The target is a Rha family transcriptional regulator from Pseudomonadota, possibly just one domain of it: MTPLKKAIFVFGREHIAQAAGVSSPSLVSHWVRRGVPPKHCKAIEKATDGLVTAHDLRPDIFPTPDNLPTEVNQ

The starting binder is a nanobody of 122 residues: QVQLVESGGGLVQAGGSLRLSCAASGRGIRVLNMGWFRQAPGKERDIVAAIDMDEGDTYYADSVKGRFTISRDNAKNTVYLQMNSLKPEDTAVYYCNAITVFEGDPRTRLSWGQGTQVTVSS

This is the structural model for those sequences.
């Protein structure tokens, strides 16, 4: 099962669509075959509380989460 | 506000069973999706099972297929997890989640329960 299908199944198309700022849940379903637009990947990650990451959605665009910069003084 | 109340955790021997419950409440809410996640010490939180509250479609992680069953009671906004053939590897804090909307507000919201401990002894 693809990472996007997992996110849709667990959180619902409506939740994912709203995270991406698109008006129709059906647009999210198109991304299953065509890939998630890079501009939406971080919003989807946030909407899933990190359970599906931008790297999971587009590994060609986003490095692994372990390689992403983080603030050291949190 | 949305409140998620989990119950049914505990200590059980390997091969045993437990049934978890989670009830969602809040003025004017509609529950779209509910699910169960788990987190063992030192590990990331991981999906166990999820259900579409309207259509009843289910998802299971491969590690629990055939052993765990998720079900719902729409009248009570409640989700259940029947856990059979439990293994020590199933030991974790189990969290309920829900995707909800409020009356008059199209925005969806993700909420989490406080968690319930499941411990499976060998």
């Amino acid at each position: 099962m693809t990472p996007l299908k997992k996110a849709i199944f667990v959180f619902g198309r409506e939740h994912i669509a709203q995270a991406a700022g698109v008006s129709s849940p059906s647009l999210v379903s198109h991304w299953v075959r065509r890939g998630v637009p890079p501009k939406h990947c971080k919003a989807i990650e946030k909407a899933t509380d990190g359970l599906v990451t931008a790297h999971d959605l587009r590994p060609d665009i986003f490095p692994t989460p372990d390689n992403l910069p983080t603030e050291v003084n949190q | 506000q949305v409140q998620l109340v989990e119950s049914g955790g505990g200590l059980v021997q390997a091969g045993g069973s437990l049934r978890l419950s989670c009830a969602a409440s809040g003025r004017g809410i509609r529950v779209l999706n509910m699910g169960w996640f788990r987190q063992a010490p030192g590990k990331e939180r991981d999906i166990v099972a999820a259900i579409d509250m309207d259509e009843g479609d289910t998802y299971y992680a491969d590690s629990v297929k055939g052993r765990f069953t998720i079900s719902r009671d729409n009248a009570k906004n409640t989700v259940y997890l029947q856990m059979n053939s439990l293994k020590p590897e199933d030991t974790a804090v189990y969290y309920c989640n829900a995707i909800t909307v409020f009356e008059g507000d199209p925005r969806t919201r993700l909420s989490w329960g406080q968690g319930t401990q499941v411990t499976v002894s060998s």

The site centres on a helical, hydrophobic stretch of the target, Phe9, Val10 and Phe11, followed by the more polar Glu14, His15 and Gln18. The nanobody's CDR1 and CDR2 meet Phe9 and Val10, its CDR3 lies along Phe11 and the polar stretch, and its framework reaches Val10, Asp49 and Leu51. Numbering is sequential along each chain, not an antibody scheme. Nothing here is measured: every structure and outcome is a prediction.

We compare each mutant with the reference, the best design so far, and begin with D52N/R107K. Asp52 in CDR2 has no steady target contact, and Arg107 in CDR3 only grazes target Gln18. Predicted affinity is higher, and this mutant becomes the reference. Asn52 and Lys107 touch no more than their predecessors did, so the contacts leave the gain unexplained.

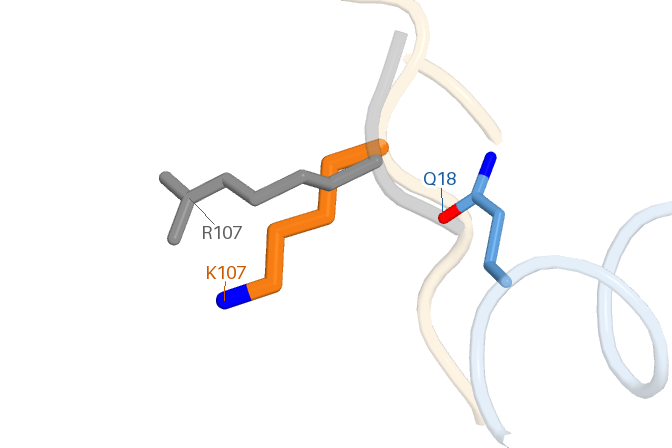
R107K beside target Gln18, with the old side chain gray, the new one orange and target residues blue. Throughout, dashed lines are the polar contacts of just the one model drawn; a bond that most other predictions lack is treated as absent in the text.

T58A/K107R changes Thr58, which brushes target Phe9, and Lys107, which brushes target Gln18. Computed binding is about the same, so the reference stays. Arg107 now rests against Gln18, but binder Pro106 and Thr108 give up contacts with that residue, perhaps an even trade.

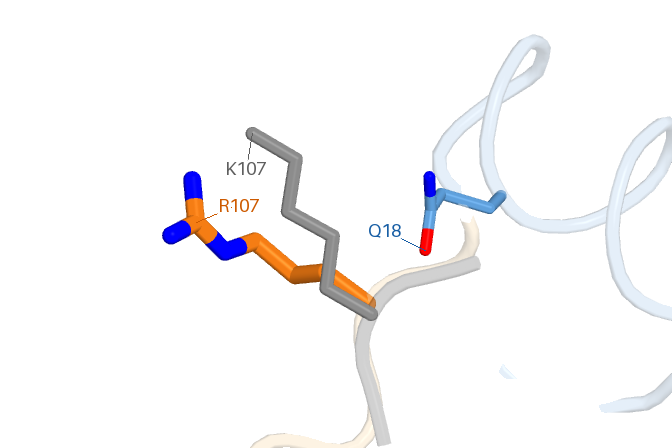
K107R beside target Gln18.

Next is P106T/L110Y, both in CDR3. The backbone of Pro106 hydrogen-bonds to target Gln18, while Leu110 sits against target Phe11 and Asp49. Predicted binding is much weaker. Both new residues only skim the target, and binder Trp112 loses its hold on target Asp49 and Leu51. The larger, more polar tyrosine may fit poorly, or the loop may miss the proline's stiffness.

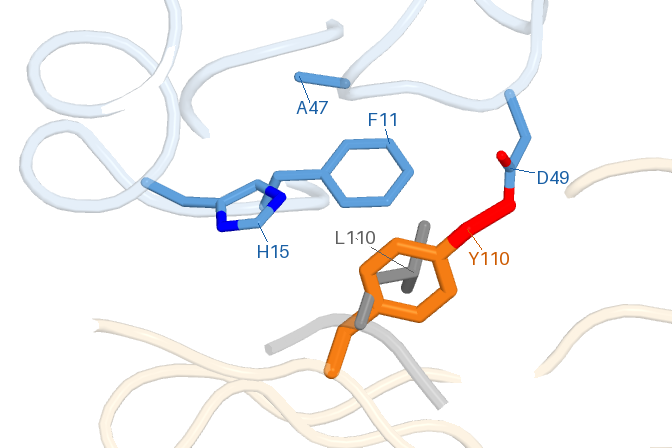
L110Y with target Phe11, His15, Ala47 and Asp49.

In Y59H/T108G, the original Tyr59 covers target Met1 and Phe9. Thr108 lies against target Glu14, His15 and Gln18, hydrogen-bonding to the latter two. The mutant ranks far lower, and no reliable complex emerges. Glycine has no side chain to offer and histidine is smaller and more polar than tyrosine, so both ends of the interface probably suffer.

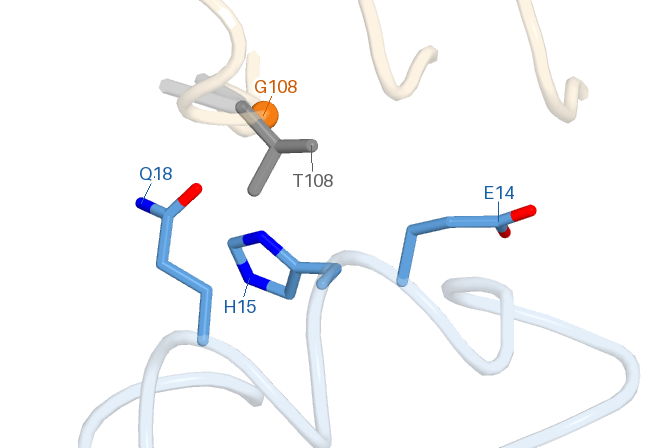
T108G with target Glu14, His15 and Gln18.

I99N/L110D replaces the CDR3 residues flanking target Phe11: Ile99 also touches target His15, and Leu110 target Asp49. Computed binding goes down sharply, leaving the binder's position uncertain. Polar groups are likely poor partners for the phenyl ring, and Asp110 would bring negative charge near Asp49.

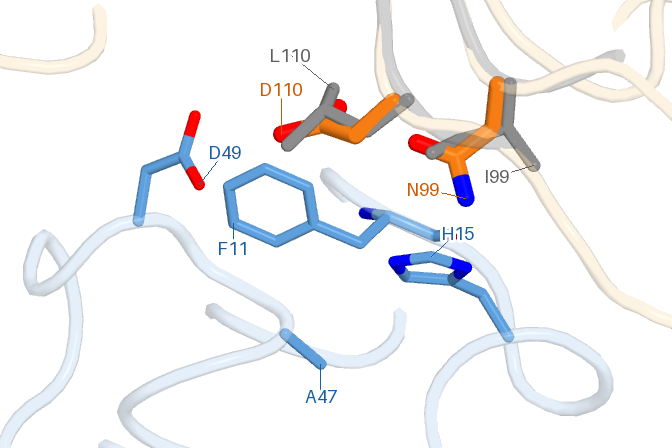
L110D and I99N, laid onto the earlier design's pose, with target Phe11, His15, Ala47 and Asp49.

I99L/L110F changes the same pair around target Phe11, this time to other hydrophobic residues. Predicted affinity is far lower, again without a dependable structure. Hydrophobicity alone is evidently not enough, and the branching at 99 or the bulk at 110 may matter.

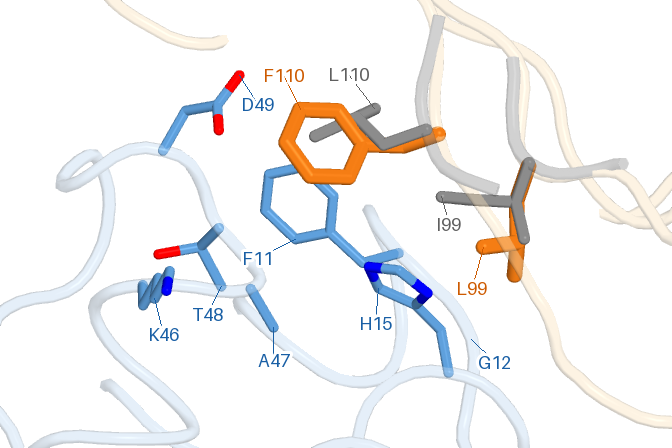
L110F and I99L, laid onto the earlier design's pose, near target Phe11, His15 and Asp49.

Now consider T58A/T108I. Thr58 is at the fringe of target Phe9, and Thr108 bonds to target His15 and Gln18. This mutant ranks lower. Ile108 keeps the packing and the backbone bond to Gln18, but without a hydroxyl it loses the side-chain hydrogen bonds. That is the likelier cost, since T58A has already appeared in a neutral mutant.

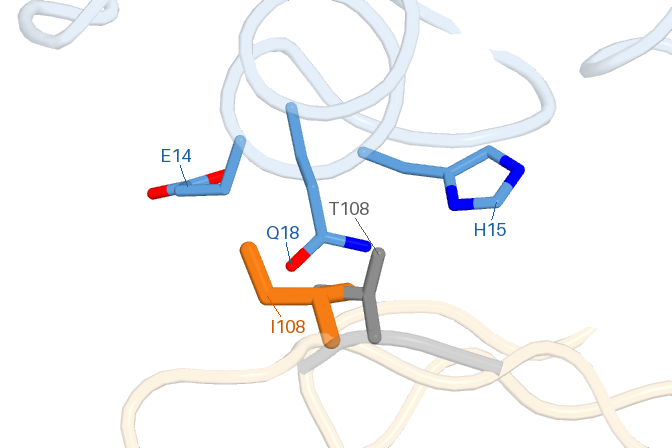
T108I with target Glu14, His15 and Gln18.

A50Q/I99T alters Ala50, which sits on target Val10, and Ile99, which meets target Phe11 and His15. Predicted binding is weaker. The binder shifts: Gln50 reaches Phe9 as well as Val10, Thr99 bonds to the Val10 backbone, and binder Asn33 trades its bond to the Phe9 backbone for one to Val10. Glutamine may need more room than the original arrangement allows.

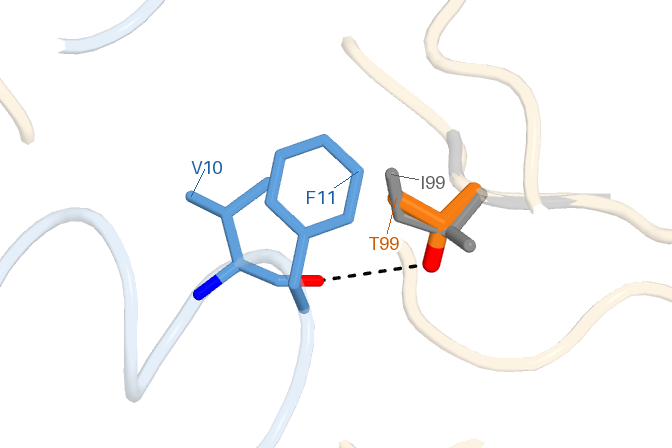
I99T with target Val10 and Phe11, the old binder laid onto the new pose.

In N97R/I99V, we start from an Asn97 that hardly reaches target Val10 and Phe11, and Ile99 against Phe11 and His15. Computed binding goes up, giving a new reference. Arg97 hydrogen-bonds to the Val10 backbone, and Val99 stays on Phe11. Elsewhere, binder Leu32 meets target Glu14 and binder Glu55 forms a salt bridge with target Arg13, though binder Phe37 loses contacts. Arginine's reach and valine's compactness may together let the binder settle more favorably.

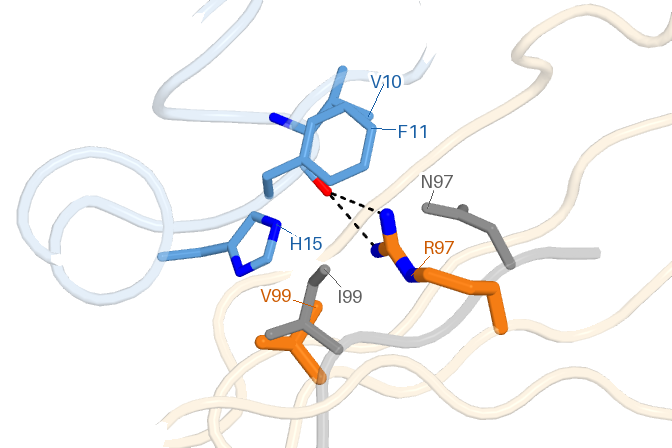
I99V and N97R with target Val10, Phe11 and His15.

M53W/K107R pairs a change at Met53, which has no lasting target contact, with one at Lys107, at the edge of target Gln18. Predicted affinity is much lower, and no trustworthy complex forms. The old contacts offer no explanation.

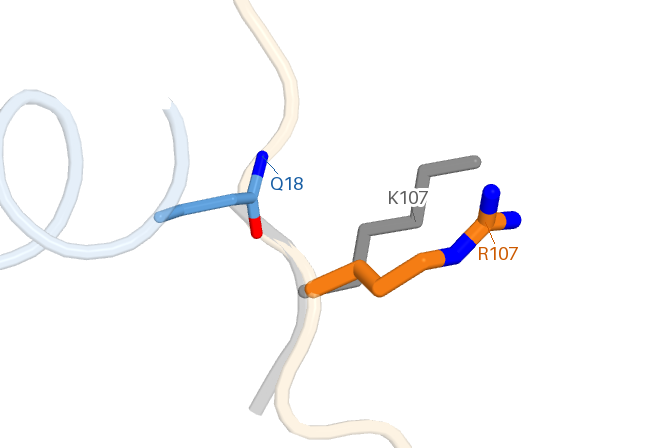
K107R, laid onto the earlier design's pose, beside target Gln18.

D57L/Y59M takes us to CDR2, where Asp57 leans on target Phe9 and Tyr59 now spans target Met1, Lys6, Phe9 and Val10. The mutant ranks far below the reference, with no clear placement. A flexible methionine may not replace the broad ring, although the lost aspartate could also matter.

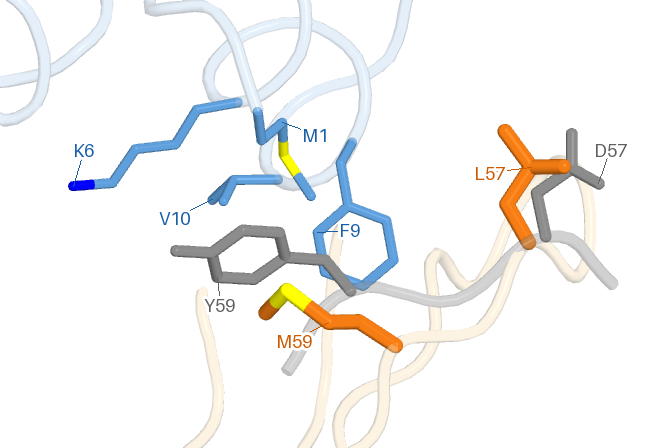
Y59M and D57L with target Met1, Lys6, Phe9 and Val10.

T108I/L110I changes Thr108, hydrogen-bonded to target His15 and Gln18, and Leu110, now against target Phe11 and His15. Computed binding goes down steeply, and the complex is uncertain. The missing hydroxyl is again a suspect, perhaps compounded by different branching at 110.

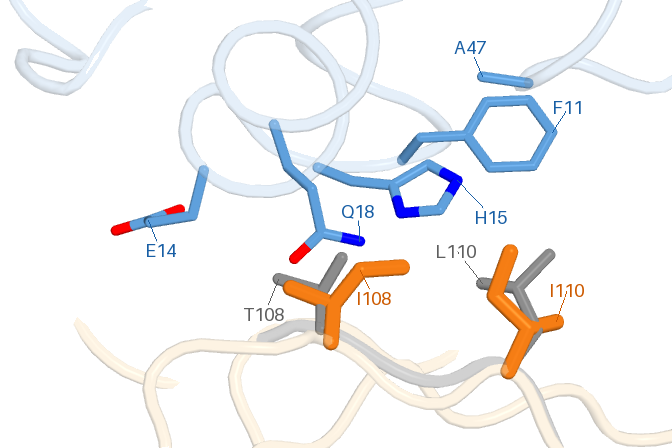
T108I and L110I, laid onto the earlier design's pose, near target Phe11, Glu14, His15 and Gln18.

With L32P/V99T, the residues replaced are Leu32, against target Glu14, and Val99, against target Phe11. Predicted binding is far weaker. Pro32 scarcely reaches Glu14, Thr99 bonds to the Phe11 backbone, and the salt bridge to target Arg13 goes, while binder Arg30 gains one to Glu14. Proline may distort CDR1, and a hydroxyl may be a poor exchange for a methyl beside Phe11.

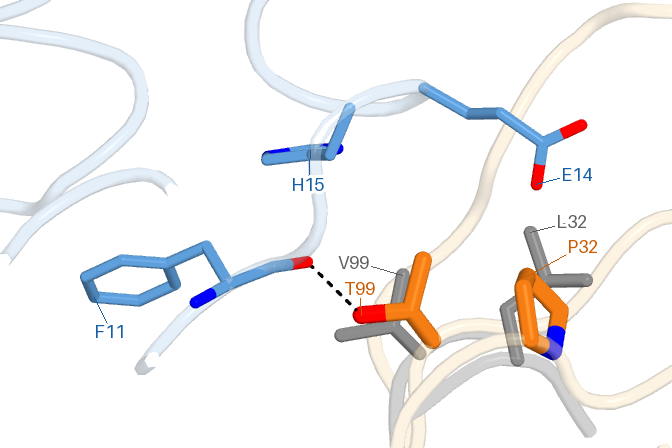
V99T and L32P with target Phe11, Glu14 and His15.

M53W/T100V changes Met53 and Thr100, neither in steady contact with the target. It ranks higher and becomes the reference. The new residues also stay clear of the target, but binder Val99 gains contact with target His15, so the effect may be indirect, through loop shape. M53W also appeared in a much lower-ranked mutant, so its value seems to depend on its company.

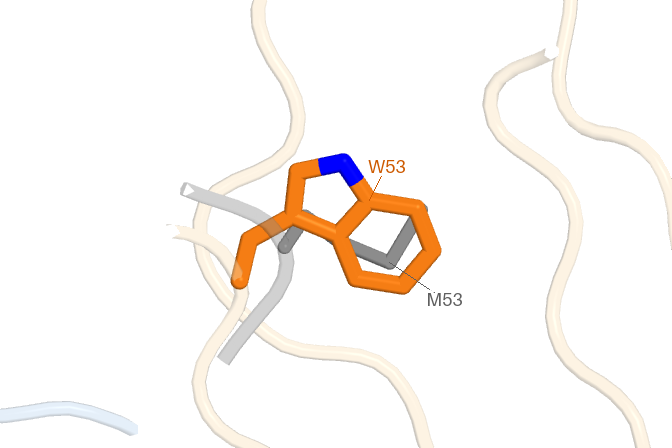
M53W, with no target residue close enough to be drawn.

In T108D/L110F, the outgoing Thr108 bonds to target His15 and Gln18, and Leu110 rests on His15. Predicted affinity is far lower, with no convincing complex. Aspartate would put negative charge near target Glu14, and phenylalanine may be too bulky.

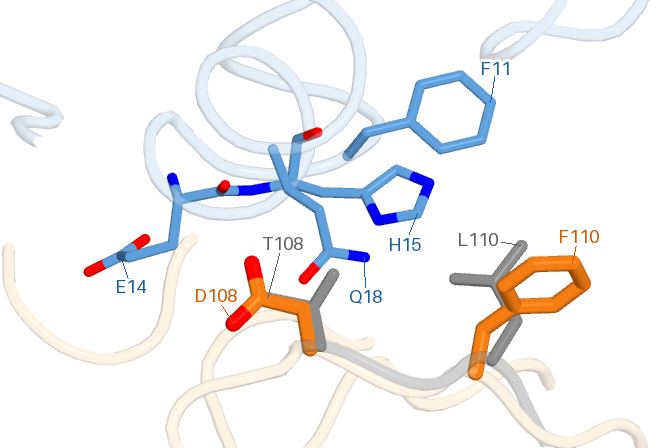
T108D and L110F, laid onto the earlier design's pose, with target Phe11, Glu14, His15 and Gln18.

A50E/T108Y replaces Ala50, on target Val10, and Thr108, along target Glu14, His15 and Gln18. Computed binding goes down a long way. The binder docks differently, with Glu50 against target Phe9 and Tyr108 over at target Phe11, Thr48 and Asp49, hydrogen-bonding to Asp49. These larger side chains probably cannot fit the original arrangement.

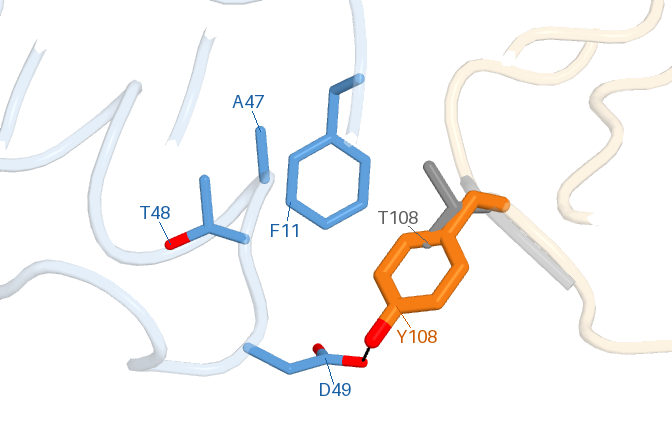
T108Y with target Phe11, Ala47, Thr48 and Asp49, the old binder laid onto the new pose.

Then comes T108S/L110M, at the threonine that both packs on and bonds to the target's polar stretch, and the leucine on target His15. Predicted binding is much weaker. Ser108 keeps the hydrogen bonds but loses the packing on Glu14 and His15, and Met110 touches target Phe11 instead. Those bonds alone do not rescue it, which suggests that threonine's methyl, leucine's shape or both count too.

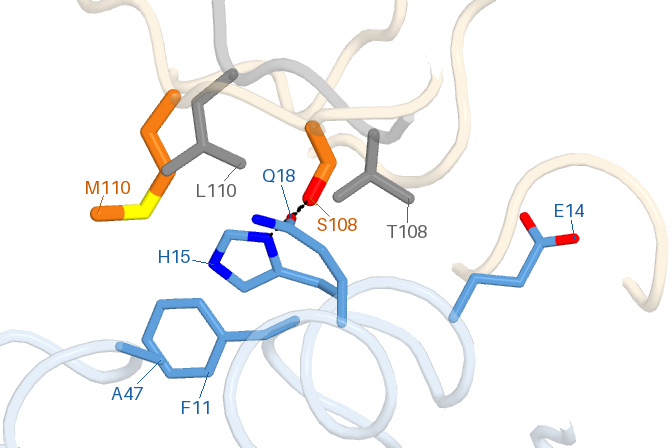
T108S and L110M near target Phe11, Glu14, His15 and Gln18.

N33R/N52L changes Asn33, which bonds to the target Phe9 backbone and touches Phe11, and Asn52, now skimming target Ile8, Phe9 and Gly12. It ranks much lower. Arg33 bonds to the Ile8 and Phe9 backbones and Leu52 meets Phe9, but the binder loses its Leu32 contact with target Glu14 and its salt bridge to Arg13. The added bulk may pry that side away.

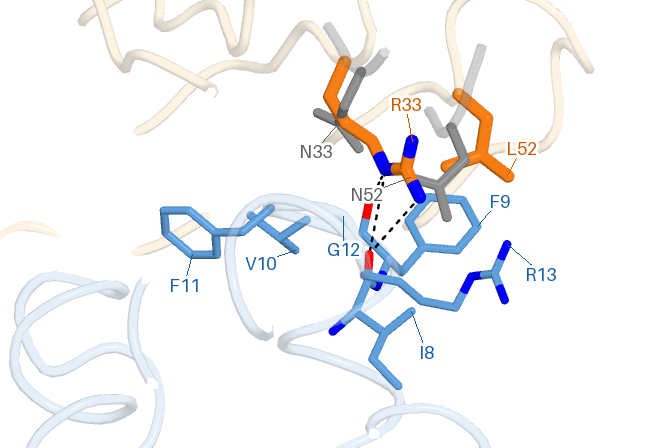
N33R and N52L along target Ile8 to Arg13.

L32F/N52D alters Leu32, on target Glu14, and the same lightly touching Asn52. Predicted affinity is much lower. Phe32 still meets Glu14, while Asp52 has no steady contact. The contacts explain little, though an acid near the target's backbone carbonyls could be unfavorable, consistent with the earlier gain that included D52N.

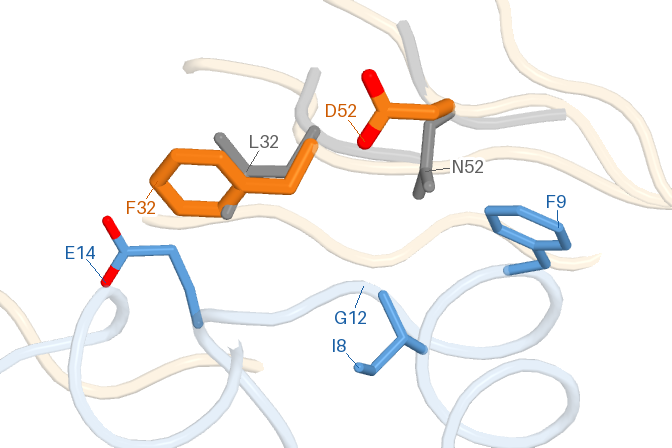
N52D and L32F with target Ile8, Phe9, Gly12 and Glu14.

The best design overall carries D52N/M53W/N97R/I99V/T100V/R107K. It ranks far higher than the start, and its interface is predicted with confidence: QVQLVESGGGLVQAGGSLRLSCAASGRGIRVLNMGWFRQAPGKERDIVAAINWDEGDTYYADSVKGRFTISRDNAKNTVYLQMNSLKPEDTAVYYCRAVVVFEGDPKTRLSWGQGTQVTVSS

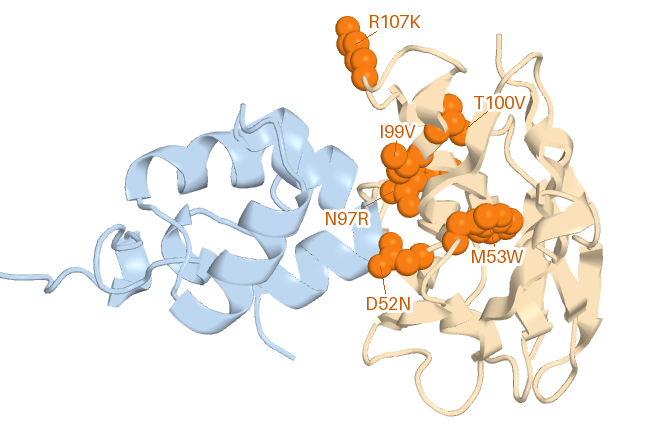
The final complex, with the target pale blue, the binder pale orange and side chains that differ from the start as orange spheres.

So what does this target want? The mutations came in pairs, so individual roles are inferred. The predictions favor close-fitting nonpolar cover for target Phe9, Val10 and Phe11, with binder Ile47 and a small Ala50 on Val10, a compact Val99 on Phe11, and a broad Tyr59 across Met1, Lys6 and Val10. They favor hydrogen-bond donors for the backbone there, supplied by binder Asn33 and Arg97, with Asp57 against Phe9 and a neutral Asn52 nearby.

Along the target's polar stretch, they favor binder Glu55 opposite Arg13, Leu32 on Glu14, Leu110 on His15, and Thr108, which combines packing with hydrogen bonds to His15 and Gln18. Every mutant that replaces Thr108, Leu110 or Tyr59 ranks lower. The predictions also argue against large or charged residues at 50, polar ones at 99, and extra bulk at 33 and 52, even when such changes make new contacts of their own.